Client: The site I'm looking at is a helical surface where small apolar side chains sit among many charged ones. A binder has to find enough greasy contact on shallow ground while also pairing its charges with the lysines and acids around it. The target is the nascent polypeptide-associated complex subunit alpha-like UBA domain-containing protein from Burkholderiales, possibly just one domain of it. The binder is a nanobody, and both chains are numbered sequentially as shown.
Target sequence: MISPAQPTGAKPLTIARTKTQKVKDALEVAGAELVLTNEVLQEALPDEAKEDALVSRALEQNLEVESKVQQAADELTAVTKLLKAEEAHTEKLEKVIEGLVEANKK
Starting nanobody: QVQLQESGGGLVQAGGSLRLSCAASGSIFGIVVRDWDRQAPGKQRELVATITKNGLTAYADSVKGRFTISRDNAKNTVYLQMNSLKPEDTAVYYCNAEARERPFVYTEYWGQGTQVTVSS

Computed backbone of the complex, before any changes:
């Protein structure tokens, strides 16, 4: 009744690594834009405008957002490394299984 | 330009213990991840243990319960305590760091490796 399922398409670990890498790449681009925006705001705003309470709070908030995006990018960098390692381990095991299957066909 | 120096490898009897060290130096804008990897003859390099700058750790299944990764921030050094060693732990052990060169720009650095040999 139940037939053995054959894996189709990309393996789940490869999908997870690829999706994580895509999110990491997008976050790095957004982070670079935040860095540039914050640098431009620091340089272009007059000192008097930066003393305004609302402007000062907005600048602080932007720097905090940049810091949070940096932390997220660091975490994704760590996760991506762990996924690459697990993906390589799984590939090694699959090659061993393939070798055993080939040996049994003889 | 992070430089990594491993030490602590050697020959040990099965059931014994070793402690590996990896000191980091150079321009360190932000090390995000520190790893220990190993490569046995004729095998692929594999992750052994990882520690993030937040202190999150992870281990390969083959070493869980026997190996512990830790760090000393004052010395900028990570350690791998290897207990209950088995002959299959024989490998060259490499430390690795994933570090930021600039905000949002990441680079991977490797040490030269230290040999661990476990005799039966």
């Amino acid at each position: 009744m139940i037939s053995p399922a054959q894996p189709t398409g990309a393996k789940p670990l490869t999908i997870a690594r690829t999706k994580t890498q895509k999110v990491k790449d997008a976050l790095e681009v957004a982070g670079a834009e935040l860095v540039l925006t914050n640098e431009v705001l620091q340089e272009a705003l007059p000192d008097e405008a930066k003393e305004d309470a609302l402007v000062s709070r907005a600048l602080e908030q932007n720097l905090e957002v940049e810091s949070k995006v940096q932390q997220a990018a660091d975490e994704l960098t760590a996760v991506t490394k762990l996924l690459k390692a697990e993906e390589a381990h799984t590939e090694k095991l699959e090659k061993v299984i393939e070798g055993l299957v080939e040996a049994n066909k003889k | 330009q992070v430089q990594l120096q491993e030490s602590g490898g050697g020959l040990v009897q099965a059931g014994g213990s070793l402690r590996l060290s990896c000191a980091a130096s150079g321009s360190i804008f932000g090390i995000v991840v520190r790893d220990w990897d190993r490569q046995a003859p004729g095998k692929q390099r594999e992750l052994v243990a990882t520690i993030t700058k937040n202190g999150l750790t992870a281990y390969a299944d083959s070493v869980k319960g026997r190996f512990t990764i830790s760090r000393d921030n004052a010395k900028n050094t990570v350690y791998l305590q290897m207990n209950s060693l088995k002959p299959e732990d024989t490998a060259v052990y490499y430390c690795n760091a994933e570090a930021r060169e600039r905000p949002f720009v990441y680079t991977e650095y490797w040490g030269q490796g230290t040999q661990v040999t476990v005799s039966s």

Consultant: One caution first: the structures, contacts and outcomes we discuss are all computed, and none is measured. Whether any of these designs really binds is unknown.

In the starting model, CDR3 does much of the work. Its Phe104 and Tyr106 lie against the target's helices, while Glu98 and Glu108 pair with the target's Lys81. CDR1 adds Val32 and Asp35, and Asp35 also pairs with Lys81.

Client: Take E98Q/P103V, both in CDR3. Glu98 packs against the target's Thr77 and bridges Lys81; Pro103 only grazes Val35 and Gln70. How would this pair change the binder's engagement with the target?

Consultant: It is predicted to weaken engagement badly, so the starting design remains the running best. Neither new side chain has a clearly modelled position. Glutamine is neutral and cannot keep the salt bridge to Lys81, which may contribute, but the two replacements come together and the blame can't be divided.

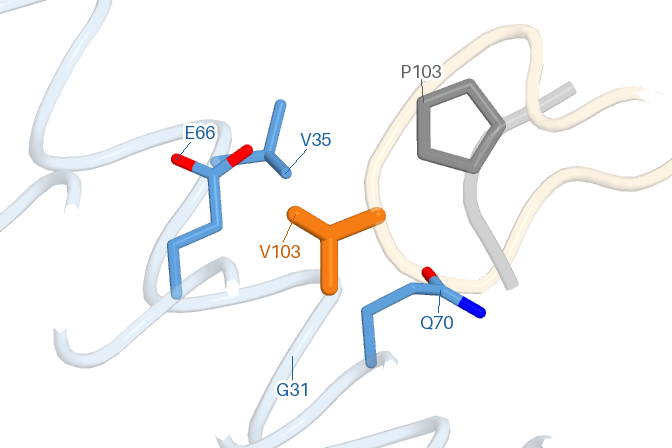
Close-up of P103V near the target's Gly31, Val35, Glu66 and Gln70, with the old side chain in gray, the new one in orange and the target's residues in blue. Each close-up shows one of several predicted models, with close polar atoms joined by dashes; the text goes by what most predictions agree on, which may be fewer bonds.

Client: Now A99V, also in CDR3. Ala99 has no steady contact with the target. Does the replacement help or hurt?

Consultant: It helps, by a plain margin in the predictions, and A99V becomes the running best. Val99 doesn't touch the target steadily either, so the contacts don't explain the gain. Any benefit is presumably indirect.

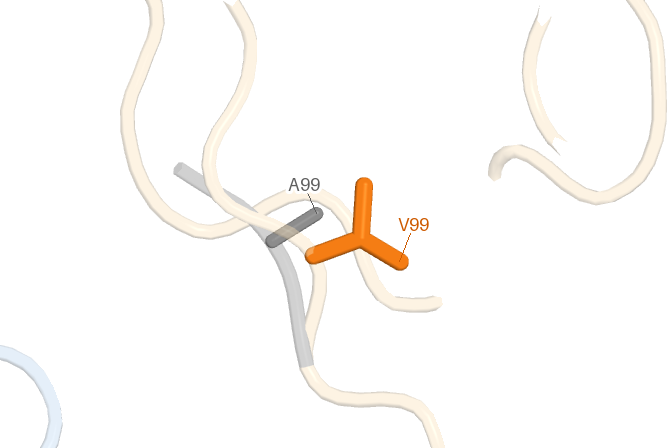
Close-up of A99V, where no target residue is close enough to be drawn.

Client: In CDR1, Val33 packs against the target's Ala78. Does binding survive V33Q intact?

Consultant: Yes, it is predicted to stay about the same, and the variant is not carried forward. Gln33 still packs on Ala78, and the framework's Glu46 picks up a salt bridge with the target's Lys92. Trading an apolar side chain for a polar one seems tolerable here, perhaps because the contact with Ala78 persists.

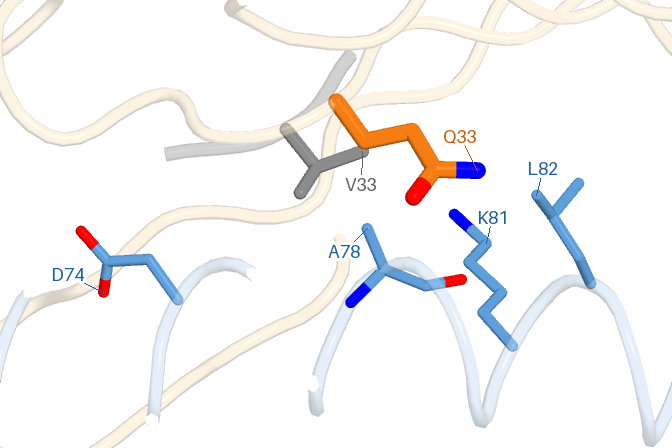
Close-up of V33Q near the target's Asp74, Ala78, Lys81 and Leu82.

Client: Consider K53S/E98V. Lys53, in CDR2, bridges the target's Asp74 in the starting model but has no steady contact in the running best. Glu98 still packs on Thr77 and bridges Lys81. Could this pair weaken the interaction with the target?

Consultant: Unlikely; it is predicted to strengthen it plainly, and both replacements are carried forward. Ser53 makes no steady contact, while Val98 packs on Lys81. One salt bridge is gone, but Asp35 and Glu108 remain as acidic partners for that lysine, which may be why the loss is affordable. The predictions don't separate the two replacements.

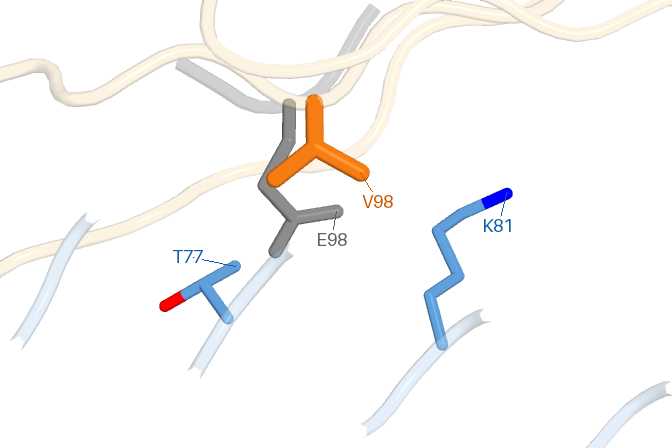
Close-up of E98V near the target's Thr77 and Lys81.

Client: What about N54K/V98F? Asn54, in CDR2, hydrogen-bonds to the target's Glu75, and Val98 packs on Lys81. Weaker or stronger: the binder with this pair?

Consultant: Much weaker, as modelled, so the running best stands. Lys54 only brushes Gln71 and Glu75, although Phe98 packs on both Thr77 and Lys81. Elsewhere, the binder's Asp61 comes close to the target's Glu86, and two like charges should repel. That may be part of the cost, but it can't be pinned on either replacement.

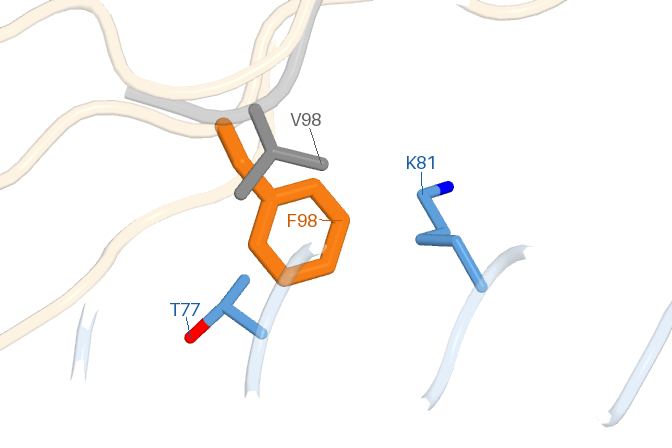
Close-up of V98F near the target's Thr77 and Lys81.

Client: Back to Val33, which packs on Ala78. How would V33I change the binder's engagement with the target?

Consultant: It is expected to weaken engagement severely, and the variant is dropped. Ile33 packs on Thr77 as well as Ala78, yet its neighbours lose out: Val32 no longer packs on Asp74, Thr50 on Leu82 or Val98 on Lys81. The extra bulk may disturb more packing than it adds.

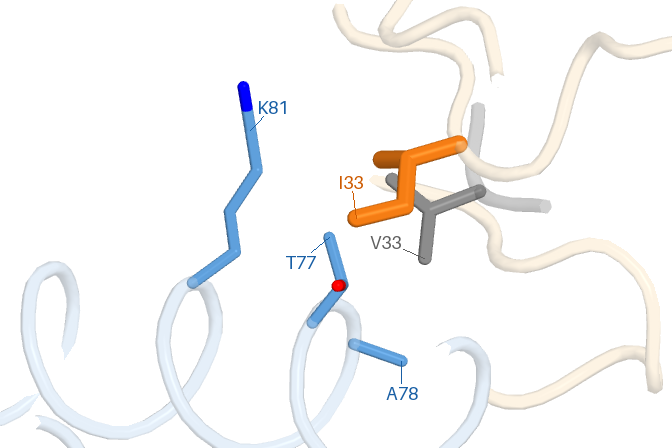
Close-up of V33I near the target's Thr77, Ala78 and Lys81.

Client: And V33W, at the same spot, where valine's contact is Ala78? Does it help or hurt?

Consultant: It helps; the predicted gain is plain, and V33W joins the running best. Trp33 packs on Ala78, Lys81 and Leu82. The model also loses Thr50's packing on Leu82, Asn54's hydrogen bond to Glu75 and Tyr106's packing on Thr77. The large aromatic surface probably makes up for those losses.

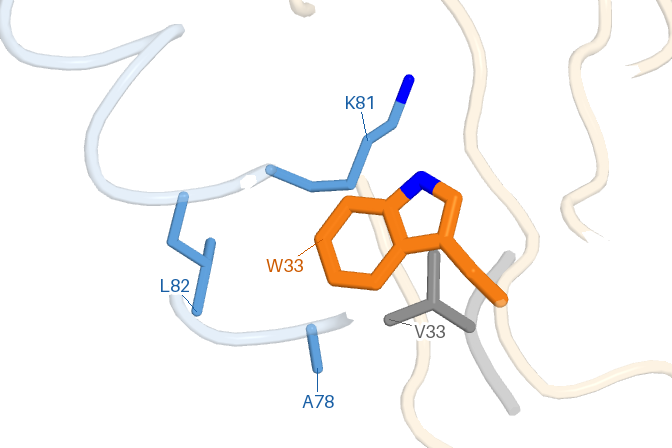
Close-up of V33W near the target's Ala78, Lys81 and Leu82.

Client: Next door in CDR1, Val32 packs on the target's Asp74 and Thr77. Does binding survive V32I intact?

Consultant: No, it is predicted to weaken greatly, and valine stays. Ile32 has no clearly modelled position, so the contacts can't say why. One inference is that there is little room for a bulkier side chain.

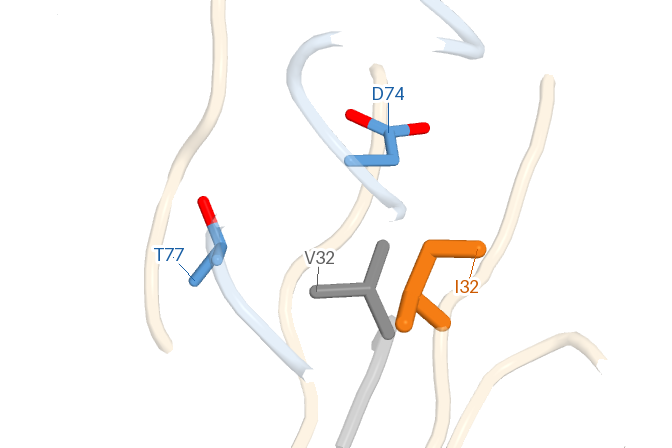
Close-up of V32I near the target's Asp74 and Thr77.

Client: At the far end of CDR3, Glu108 forms a salt bridge with Lys81. Could E108D weaken the interaction with the target?

Consultant: Unlikely; it is predicted to stay similar, so the running best keeps its glutamate. Asp108 still bridges Lys81, though Val98 no longer packs on that lysine. Both side chains are acidic, and the preserved charge probably matters more than the difference in length.

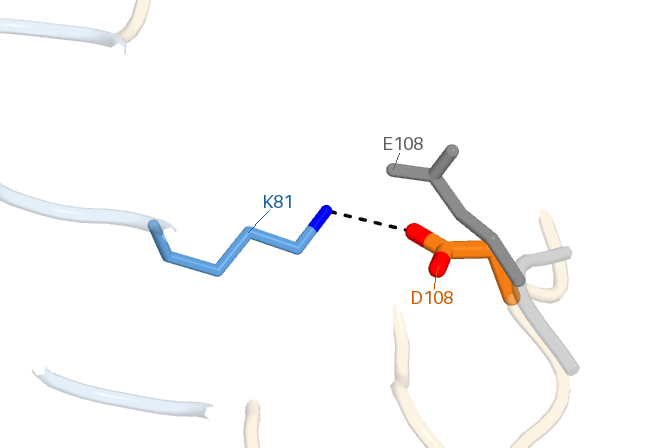
Close-up of E108D near the target's Lys81.

Client: Now T50S/P103T. Thr50, in CDR2, just reaches Leu82, and Pro103 lightly touches Val35 and Gln70. Weaker or stronger: the binder with this pair?

Consultant: Far weaker, by prediction, and neither replacement is kept. Ser50 touches Leu82 as lightly as threonine does, and Thr103 actually packs on Val35. The contacts therefore don't explain the drop, and the pair alone can't show which replacement is responsible.

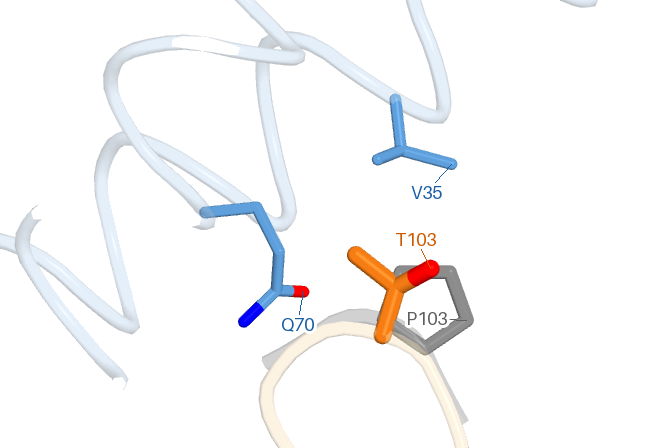
Close-up of P103T near the target's Val35 and Gln70.

Client: Tyr106, in CDR3, packs on Glu28 and Ala73. It also hydrogen-bonds to Gln70 and Asp74, and its side chain bonds to Asp74's backbone. How would Y106I change the binder's engagement with the target?

Consultant: It is predicted to weaken engagement drastically, so tyrosine stays in the running best. Ile106 has no clearly modelled position. Isoleucine has neither an aromatic ring nor a hydroxyl, so it cannot replace those side-chain hydrogen bonds, which likely accounts for at least some of the loss.

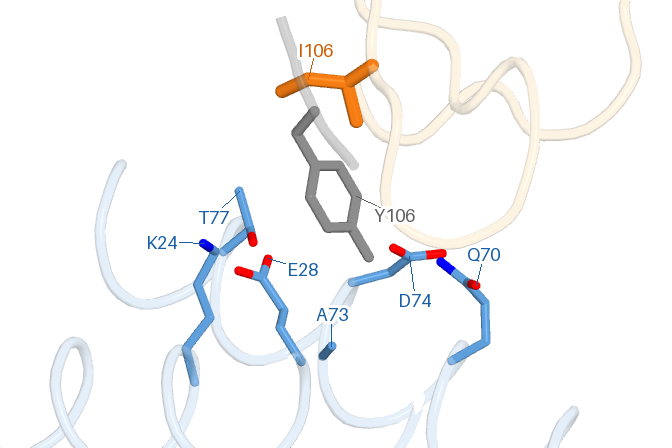
Close-up of Y106I near the target's Lys24, Glu28, Gln70, Ala73, Asp74 and Thr77.

Client: Let's isolate P103T. Proline's only contacts are the slight ones with Val35 and Gln70. Does the replacement help or hurt?

Consultant: It hurts, and the predicted loss is large even without T50S, so Pro103 stays. Thr103 grazes Val35, Glu66 and Gln70, so lost contact isn't the explanation. Proline is unusually rigid, and this loop may depend on that stiffness.

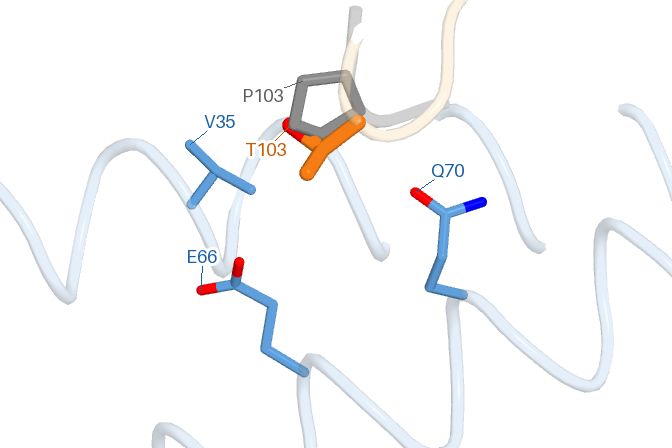
Close-up of P103T near the target's Val35, Glu66 and Gln70.

Client: Phe104, in CDR3, packs on Glu28, Gly31, Val35, Val69, Gln70 and Ala73, and its backbone hydrogen-bonds to Gln70. Does binding survive F104S intact?

Consultant: No, it is predicted to weaken very sharply, and the running best is unchanged. Ser104 has no clearly modelled position. Serine is small and polar, so it can't supply the broad apolar surface that phenylalanine offers this patch.

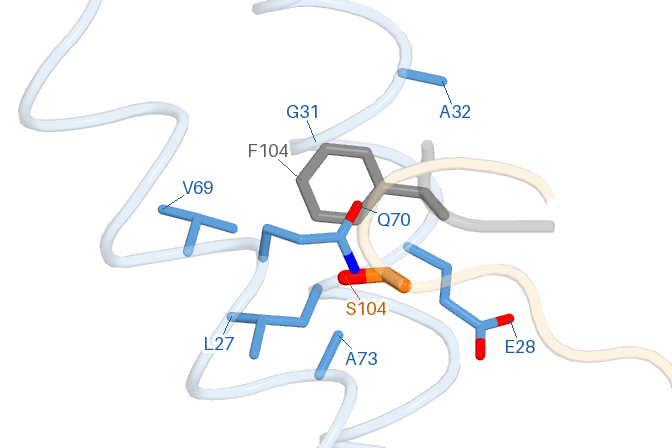
Close-up of F104S, laid onto the earlier design's pose, near the target's Leu27, Glu28, Gly31, Ala32, Val69, Gln70 and Ala73.

Client: Leucine is at least greasy. Given the same phenylalanine contacts, could F104L weaken the interaction with the target?

Consultant: Yes, it likely weakens it, and by a wide margin in the predictions; phenylalanine is retained. Leu104 packs only on Gly31 and Gln70, though the backbone hydrogen bond to Gln70 survives. Leucine is apolar but smaller and not aromatic, and it seems to cover too little of the patch.

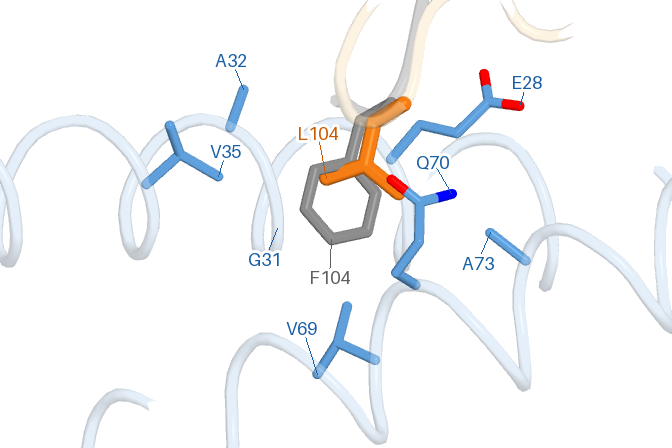
Close-up of F104L near the target's Glu28, Gly31, Ala32, Val35, Val69, Gln70 and Ala73.

Client: Trp33 now packs on Ala78, Lys81 and Leu82. Weaker or stronger: the binder with W33F?

Consultant: Much weaker, according to the model, and tryptophan stays. Phe33 has no clearly modelled position, so there are no new contacts to compare. Phenylalanine is aromatic too, so a ring alone doesn't appear to be enough; tryptophan's greater size may be what counts.

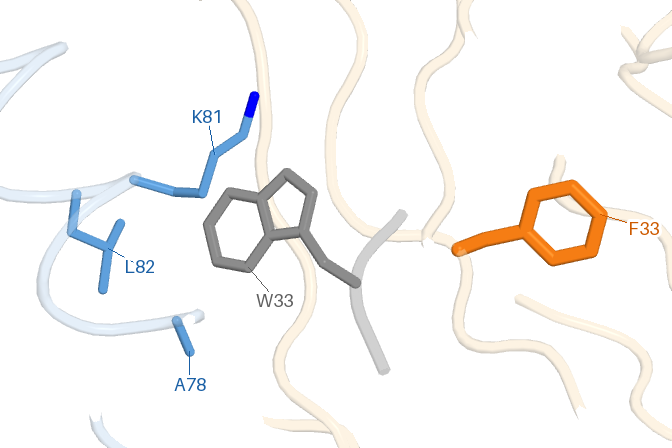
Close-up of W33F, laid onto the earlier design's pose, near the target's Ala78, Lys81 and Leu82.

Client: Asn96, in CDR3, hydrogen-bonds to Lys81. How would N96E change the binder's engagement with the target?

Consultant: It is predicted to weaken engagement heavily, so asparagine remains. Glu96 does form a salt bridge with Lys81, but Glu46 loses its own with Lys92. Asp35 and Glu108 already serve Lys81, so a third acid may add more repulsion between like charges than attraction.

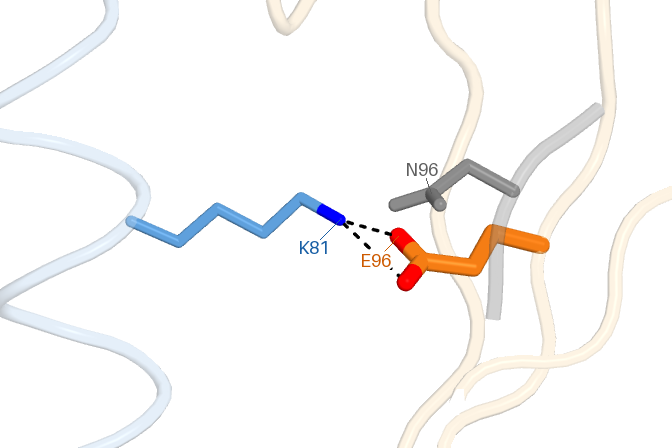
Close-up of N96E near the target's Lys81.

Client: Consider V32I/E108D. Val32 packs on Asp74 and Thr77, and Glu108 bridges Lys81. Does this pair help or hurt?

Consultant: It hurts, with a large predicted loss, and the running best holds. The modelled binder shifts on the target, neither new side chain keeps a steady contact, and Val98 loses its packing on Lys81. V32I is also far worse alone, while E108D alone is about neutral, so the isoleucine is the likelier source of trouble.

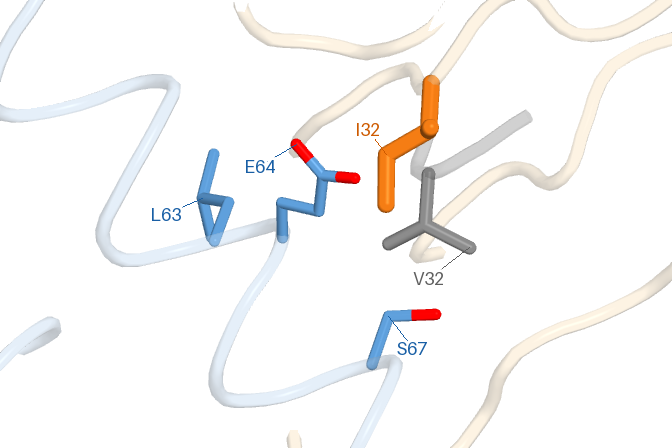
Close-up of V32I, with the old binder laid onto the new pose, near the target's Leu63, Glu64 and Ser67.

Client: So which design comes out best overall?

Consultant: The one carrying V33W/K53S/E98V/A99V. It is predicted to be far better than the starting design, though confidence in its modelled interface is only moderate.
Final nanobody: QVQLQESGGGLVQAGGSLRLSCAASGSIFGIVWRDWDRQAPGKQRELVATITSNGLTAYADSVKGRFTISRDNAKNTVYLQMNSLKPEDTAVYYCNAVVRERPFVYTEYWGQGTQVTVSS

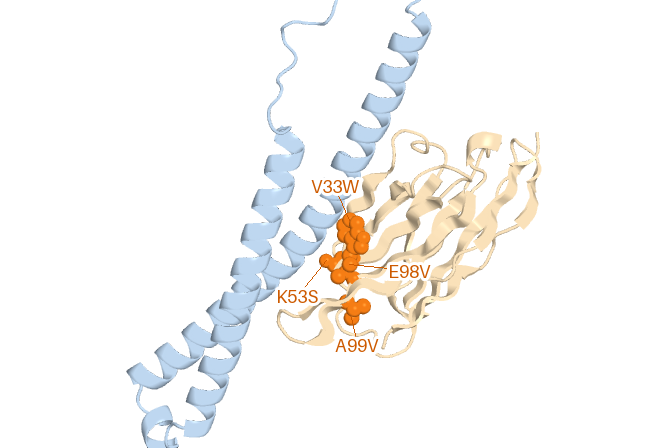
The whole final complex, with the target in pale blue, the binder in pale orange and the side chains that differ from the start as orange spheres.

Client: What does this target want from a binder, then?

Consultant: The predictions favor a large aromatic anchor at Phe104, spread over the patch from Glu28 to Ala73; serine and leucine both fall short. They favor Tyr106 beside it, offering a ring and a hydroxyl, though isoleucine is the only alternative tried.

In CDR1, they favor tryptophan at 33 over the valine, glutamine, isoleucine and phenylalanine tried there, and a compact valine at 32. For Lys81, they favor an acid at 108, where glutamate and aspartate look similar, and a neutral asparagine at 96. Asp35 bridges the same lysine and Arg100 bridges Asp74, but neither has been varied, so keeping them is only a sensible default.

Some lessons are less certain. Valine at 98 appears in the best design, but it arrives with K53S, and the glutamine and phenylalanine variants there also carry second replacements. Valine at 99 helps by itself without touching the target.

What to avoid, on these predictions, is replacing Pro103, trimming the CDR3 aromatics, adding bulk at 32, or adding another acid at 96 just because a lysine is near. A new contact or salt bridge doesn't guarantee a better binder if the surrounding fit suffers.